Shaping a minibinder for a bacterial phosphatase domain

How can one small protein match a surface where exposed hydrophobic side chains lie among acids, arginines and bare backbone? Covering greasy groups is favorable, but polar groups stripped of water need new partners. This is the problem posed by a site, made mostly of loops, on a tyrosine specific protein phosphatases domain-containing protein from an Acidobacteriota bacterium.

Target sequence: MLFDYDEIIPGRLCVGTFVRPEDVRHLEDIGTTCIVSLQTDDDLAAYGVSLGDVLRACRGAGIEHRRVSTPDFDRAALAVKLPLCVAEVEAAIAPKSARVYLHCTAGINRSPTTAAAFLIRSRGYTAQEAYVYVVSRRDCEPYLEILERYEKILKGIL

Starting binder, 79 residues: QKPPEDWSPEERERYFLQIFVRNFARKAAIRNGLLPDDPSSSLSSLSDEDIEFLYSEFKEKAPGTPVSFEEFKSILRNA

Computed backbone of the complex, before any changes:
Amino acid sequence: MLFDYDEIIPGRLCVGTFVRPEDVRHLEDIGTTCIVSLQTDDDLAAYGVSLGDVLRACRGAGIEHRRVSTPDFDRAALAVKLPLCVAEVEAAIAPKSARVYLHCTAGINRSPTTAAAFLIRSRGYTAQEAYVYVVSRRDCEPYLEILERYEKILKGIL
Amino acid sequence: QKPPEDWSPEERERYFLQIFVRNFARKAAIRNGLLPDDPSSSLSSLSDEDIEFLYSEFKEKAPGTPVSFEEFKSILRNA
């Protein structure tokens, strides 16, 4: 799988594919301050990624690394963890100089859903507006039904 | 249409392959002036000659990805 990403919020938030130790140099070069990974240990193992080597590369580049494990292809598990995933993005992006790289394995479902959820909570988007915006920035498939549920939870409806 | 939780490993691989091919092809087409950088532009409108060029780029950049030209073309035509 090629290293591939798109800016969701220009200058502030990217969404993309998983990070190998050799990809960290590129993330440093584009000004990344924090990586937020949604990968589980199983996701890392599937592509032979050493988390220890990624963490060492991040320390050498001055890049913070945060991880919230969310199982791939498990919408219920993602829905349960989504508030925590958004909280980590909020913490990572809070400094005005921050540039966040948010990823899962493929950058198609879990991290685009989290990016859209961040827009709902922190930028006042509806679930549908956030979905449409994220897919306009990256060819990806956020889980709209999870985003709609998340919006209802934030509004106190669920 | 099955929920993603019920997909086989093969269905999951096929799903990711299709999206990976589309992402690669769109970015390569824009970079090479074959498609405008516009969300409304469609990969399915590319000529067969442009698709052949994009496939040659794909095989060069992702040689370990087992996609035939016919599969690649089908993915782009159905995008």

All structures and binding outcomes here are computed predictions, not measurements. Each candidate is made from, and compared with, the best binder so far, called the working design.

1. Problem: In the binder's first helix, Tyr15 touches target Phe73 and Ile108 and hydrogen-bonds to Asn109 and Glu141. Binder Arg22 pairs with target Asp139 and Glu141, and binder Phe24 meets target Leu2. Would lysine in place of Tyr15, glutamine in place of Arg22 and leucine in place of Phe24 be worth keeping? Solution: No, predicted binding declines sharply, and no reliable pose emerges. Lost aromatic contacts and salt bridges may both contribute.

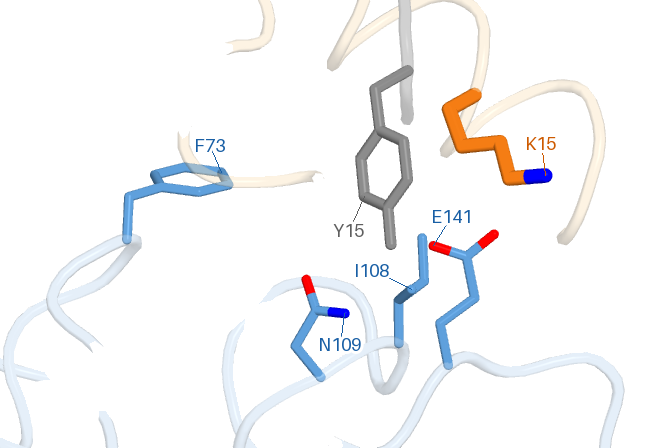
Lysine in place of Tyr15 near target Phe73, Ile108, Asn109 and Glu141, with the old side chain gray, the new one orange and target residues blue. Only one of the repeated predictions is pictured each time, with dashes for its possible hydrogen bonds; the discussion ignores those that don't recur across predictions.

2. Problem: Binder Phe20, like Phe24, rests against target Leu2, while binder Arg22 pairs with acids. Do methionine in place of Phe20, phenylalanine in place of Arg22 and tryptophan in place of Phe24 compromise recognition? Solution: Yes, predicted recognition is severely compromised. The binder's placement is uncertain, and no single replacement can be blamed.

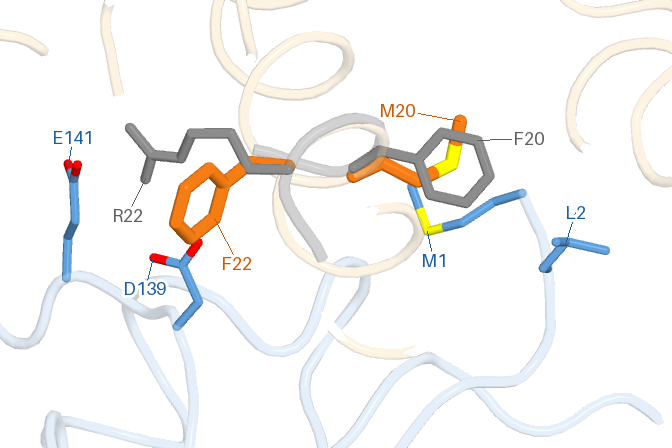
Methionine in place of Phe20 and phenylalanine in place of Arg22, overlaid on the earlier pose near target Met1, Leu2, Asp139 and Glu141.

3. Problem: Glu5, in the binder's opening loop, forms a salt bridge with target Arg75 and hydrogen-bonds to its backbone, close to the like charge of target Asp74. Is binding lost with aspartate in place of Glu5? Solution: Yes, predicted binding declines. No dependable pose shows why the shorter acid fares worse here.

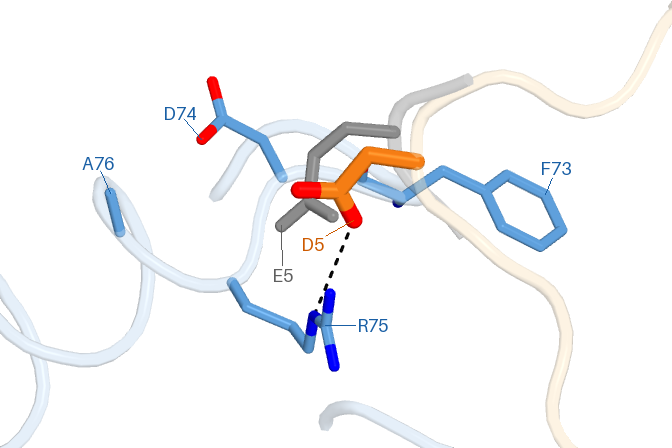
Aspartate in place of Glu5, beside target Phe73, Asp74 and Arg75.

4. Problem: The binder's loop residue Trp7 touches target Phe73, and its helical Phe16 covers target Phe73, Ala106 and Ile108. Do tyrosine in place of Trp7 and glutamine in place of Phe16, together with aspartate in place of Glu5, leave binding unchanged? Solution: No, predicted binding goes up, and all three enter the working design. Asp5 keeps the bonds to target Arg75 and adds contact with Phe73, while Gln16 retains its predecessor's partners. Tyr7 has no steady target contact, and binder Pro4 leaves target Arg75. Since Asp5 alone hurts, its effect may depend on its neighbors.

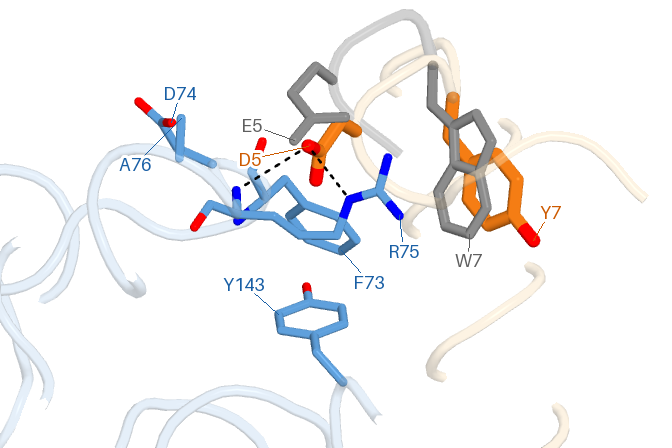
Aspartate in place of Glu5 and tyrosine in place of Trp7, near target Phe73, Asp74, Arg75 and Tyr143.

5. Problem: Lys27, on the binder's first helix, bridges target Asp4 and Asp6 and hydrogen-bonds to the target's Tyr5 backbone, near its Arg138. Would arginine in place of Lys27 be worth keeping? Solution: No, predicted binding declines steeply, leaving no trustworthy pose. The charge is conserved, so arginine's broader tip may fit poorly here.

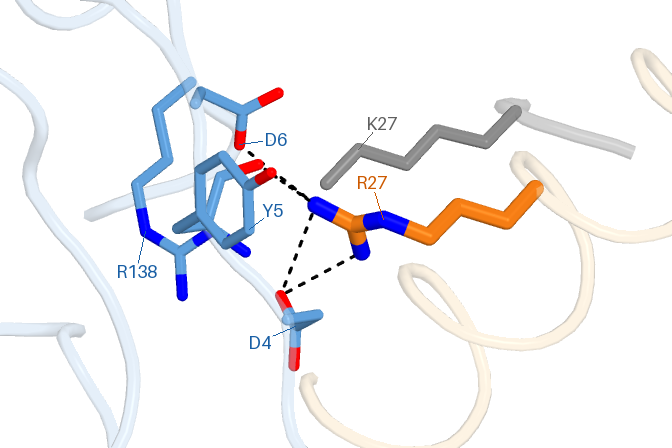
Arginine in place of Lys27, with target Asp4, Tyr5, Asp6 and Arg138.

6. Problem: One helical turn earlier, binder Asn23 touches target Asp139 and hydrogen-bonds to its backbone. Does arginine in place of Asn23 compromise recognition? Solution: No, predicted recognition improves greatly, and Arg23 is carried forward. It hydrogen-bonds to the backbone of target Ala106, Gly107 and Asp139 and lies against Arg138. Its reach and hydrogen-bond donors probably outweigh both that nearby positive charge and binder Ile19's lost contact with target Glu141.

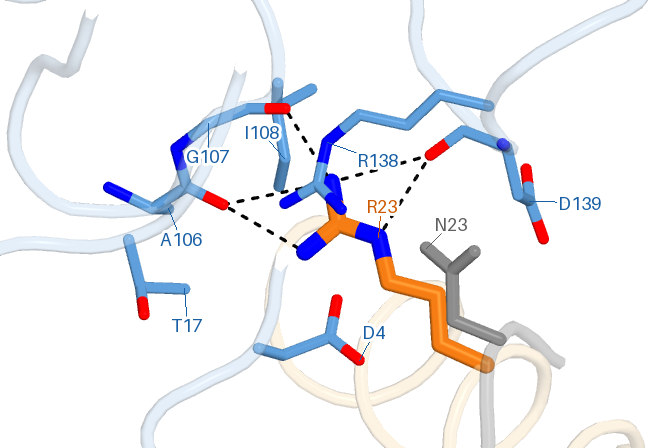
Arginine in place of Asn23, among target Ala106, Gly107, Arg138 and Asp139.

7. Problem: Binder Arg23 now links the backbones of separate target loops. Is binding lost with tyrosine in place of Arg23? Solution: Yes, modelled binding falls heavily, with no settled pose. A rigid ring bearing one hydroxyl presumably cannot reproduce arginine's hydrogen bonds.

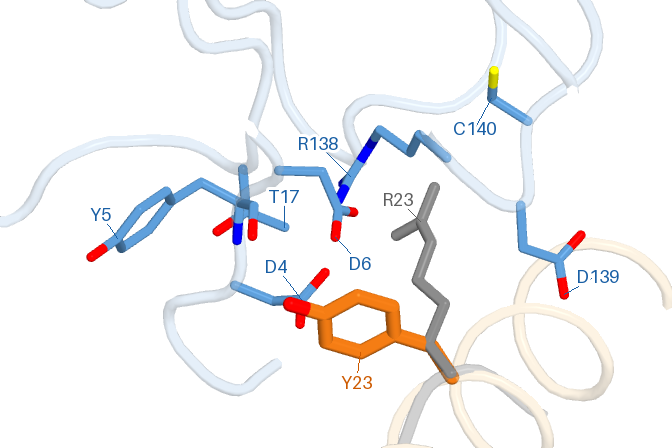
Tyrosine in place of Arg23, overlaid on the earlier pose near target Asp4, Arg138 and Asp139.

8. Problem: The binder's loop residue Pro4 and helical Arg12 touch target Phe73, while its Arg23 holds target backbone. Do phenylalanine in place of Pro4, histidine in place of Arg12 and lysine in place of Arg23 leave binding unchanged? Solution: No, predicted binding goes far down, and the pose is unresolved. Charge alone may not suffice at position 23, but the other replacements could also be responsible.

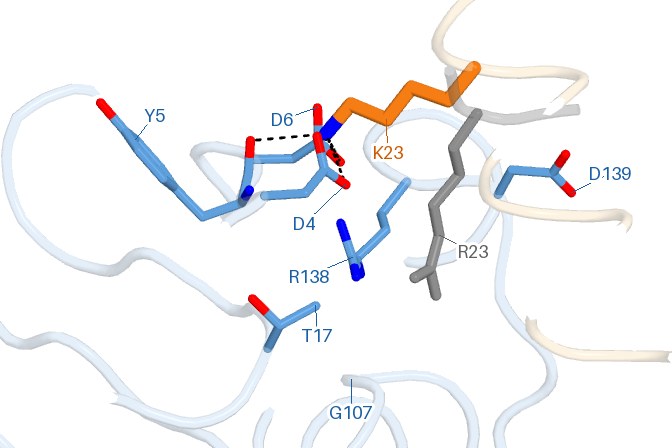
Lysine in place of Arg23, near target Asp4, Gly107, Arg138 and Asp139.

9. Problem: Binder Asp5 contacts target Phe73 through Arg75, binder Gln16 touches target Ile108, and binder Arg23 links target loops. Would glutamate in place of Asp5, phenylalanine in place of Gln16 and asparagine in place of Arg23 be worth keeping? Solution: No, predicted binding declines greatly. Phe16 regains target Phe73 and Ala106, but Glu5 approaches the like charge of target Asp74, and Asn23 bonds only to target Asp139. Candidate 6 suggests that losing arginine explains much of the decline.

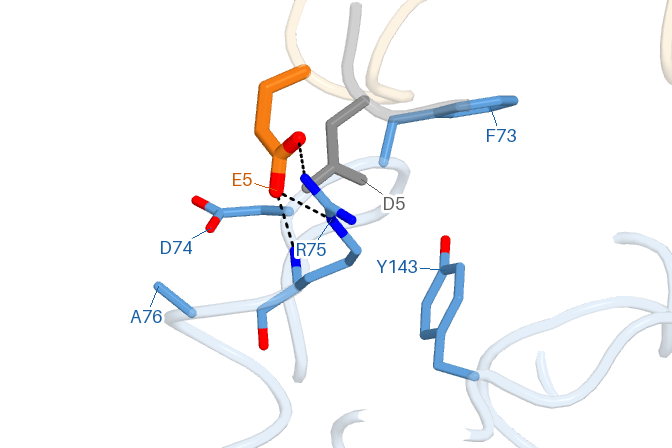
Glutamate in place of Asp5, beside target Phe73, Asp74 and Arg75.

10. Problem: Binder Arg12 leans on target Phe73. Does lysine in place of Arg12 compromise recognition? Solution: No, predicted recognition is essentially unaffected, and the working design keeps Arg12. Lysine touches the same ring, suggesting that either long, flexible, positive side chain serves.

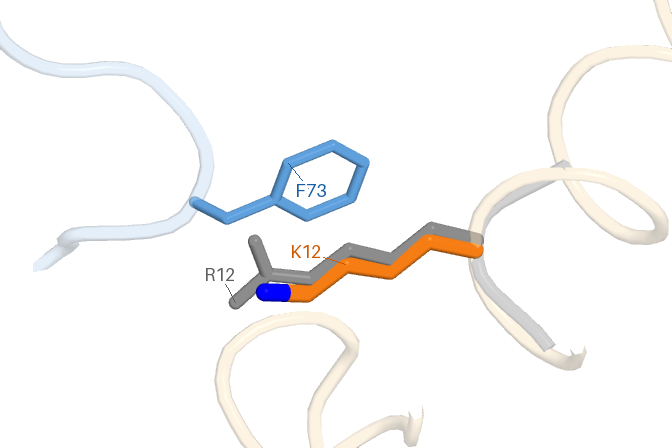
Lysine in place of Arg12, beside target Phe73.

11. Problem: The binder's helical Phe20 sits against target Leu2. Is binding lost with aspartate in place of Phe20? Solution: Yes, predicted binding declines. Asp20 only grazes target Met1 and Leu2, although binder Phe58 now reaches that leucine. A small charged group is probably a poor cover for this hydrophobic patch.

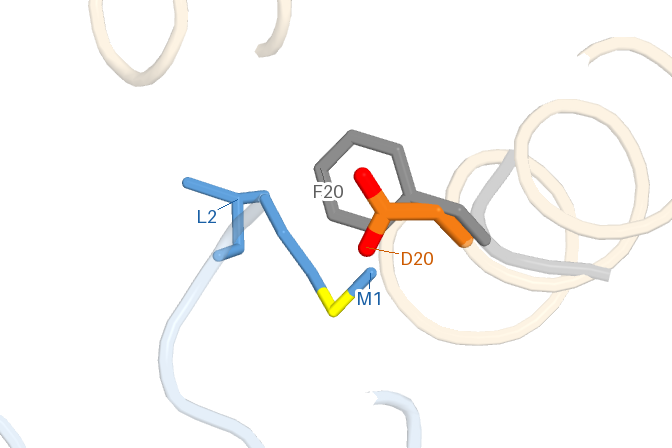
Aspartate in place of Phe20, near target Met1 and Leu2.

12. Problem: Binder Arg12 has an aromatic partner in target Phe73. Does tryptophan in place of Arg12 leave binding unchanged? Solution: No, computed binding goes down. Trp12 still meets that ring, and binder Arg23 gains a salt bridge to target Asp4. However, binder Asp5 loses its packing against target Asp74 and Arg75 and its hydrogen bond to the latter's backbone, so the added bulk may disturb the binder's opening loop.

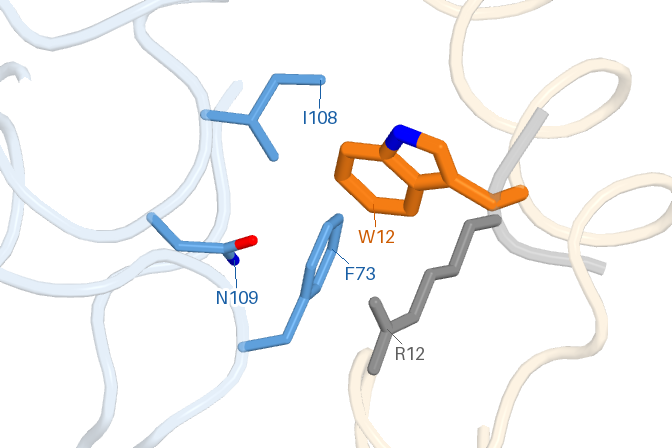
Tryptophan in place of Arg12, with target Phe73, Ile108 and Asn109.

13. Problem: The binder's helical Arg22 forms a salt bridge with target Asp139. Would glutamine in place of Arg22 be worth keeping? Solution: No, predicted binding declines. Neutral Gln22 scarcely reaches the acid, and binder Arg23 loses its bond to target Gly107. Binder Arg26 takes up a bridge to target Asp139, apparently without making up the loss.

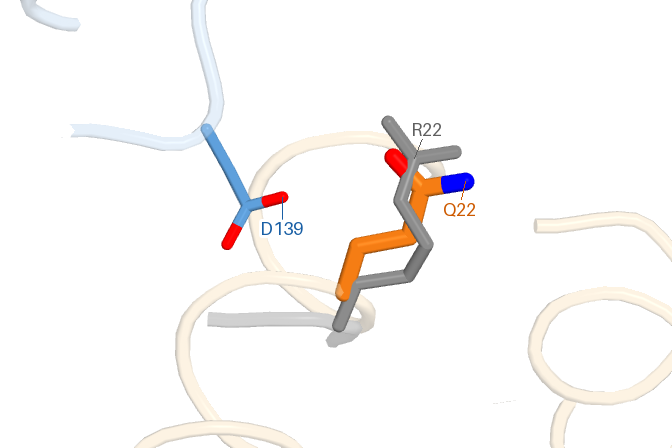
Glutamine in place of Arg22, near target Asp139.

14. Problem: Ile19, on the same binder helix, touches target Ile108 and Asp139. Does phenylalanine in place of Ile19 compromise recognition? Solution: No, predicted recognition improves, and Phe19 joins the working design. It keeps those partners and also reaches target Cys140, probably filling the space between the target's loops more fully.

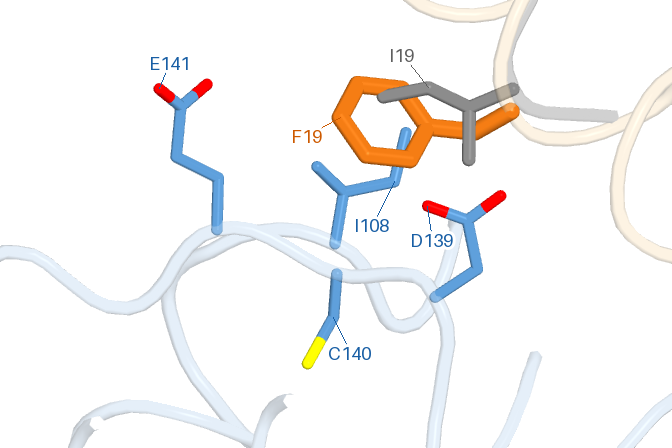
Phenylalanine in place of Ile19, among target Ile108, Asp139, Cys140 and Glu141.

15. Problem: Binder Arg12 meets target Phe73, binder Phe20 covers target Met1 and Leu2, and binder Arg23 bonds to target backbone. Is binding lost with tyrosine in place of Arg12, glycine in place of Phe20 and phenylalanine in place of Arg23? Solution: Yes, predicted binding drops sharply, without a credible pose. Each position has already proved sensitive, so all three replacements may contribute.

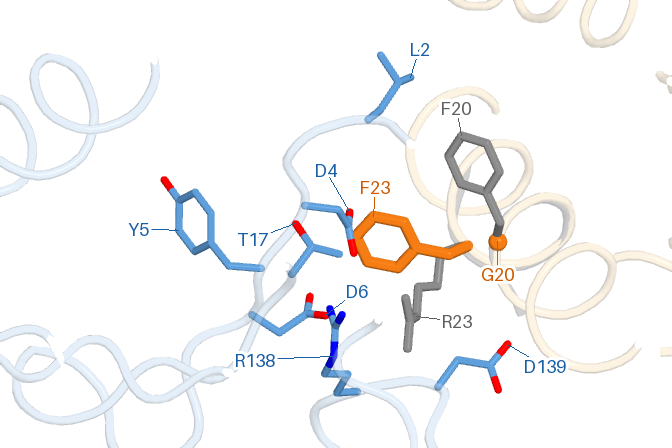
Phenylalanine in place of Arg23 and glycine in place of Phe20, overlaid on the earlier pose near target Leu2, Asp4, Arg138 and Asp139.

16. Problem: The binder's helical Gln16 now touches target Phe73 and Ile108. Does isoleucine in place of Gln16 leave binding unchanged? Solution: Yes, predicted binding is about the same, and Gln16 stays. Isoleucine contacts only target Ile108, so its greater hydrophobicity may offset the lost contact.

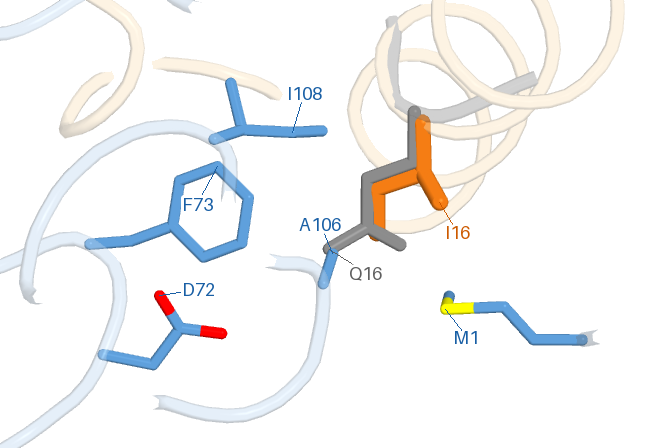
Isoleucine in place of Gln16, near target Phe73, Ala106 and Ile108.

17. Problem: Binder Arg22 still pairs with target Asp139. Would aspartate in place of Arg22 be worth keeping? Solution: No, predicted binding declines. Asp22 hardly contacts target Asp139, and binder Arg23 loses its hydrogen bond to that residue's backbone. As with glutamine, removing the salt bridge seems to unsettle the neighboring arginine too.

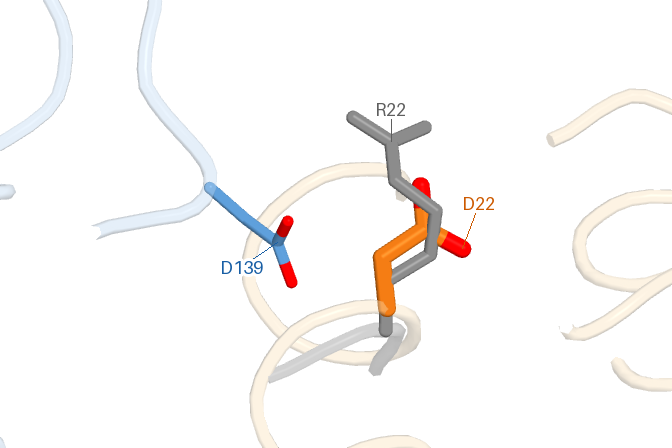
Aspartate in place of Arg22, near target Asp139.

The best design overall is candidate 14, which carries the replacements Asp5, Tyr7, Gln16, Phe19 and Arg23. It is predicted to bind far better than the starting binder, with a confidently modelled interface.

Final sequence: QKPPDDYSPEERERYQLQFFVRRFARKAAIRNGLLPDDPSSSLSSLSDEDIEFLYSEFKEKAPGTPVSFEEFKSILRNA

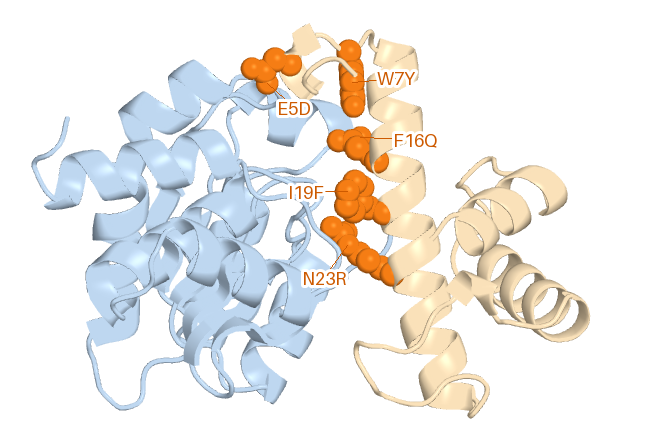
The whole final complex, with the target pale blue, the binder pale orange and side chains that differ from the start as orange spheres.

What does this target want from a binder? The predictions favor a helix combining hydrophobic cover with well-placed positive groups. The clearest gains come from arginine at 23, bonding to the backbone of target Ala106, Gly107 and Asp139, and phenylalanine at 19, against target Ile108 and Cys140. They also favor arginine at 22 for target Asp139, lysine at 27 for target Asp4 and Asp6, and phenylalanine at 20 for target Met1 and Leu2.

Binder Tyr15 and Phe24 add aromatic contacts, though neither is tested alone, and binder Asp5 holds target Arg75 but is favored only alongside other replacements. Position 12 accepts arginine or lysine, and position 16 glutamine or isoleucine. The predictions argue against tryptophan at 12, aspartate at 20, losing the positive charge at 22, an aromatic ring at 23, and even the conservative change to arginine at 27.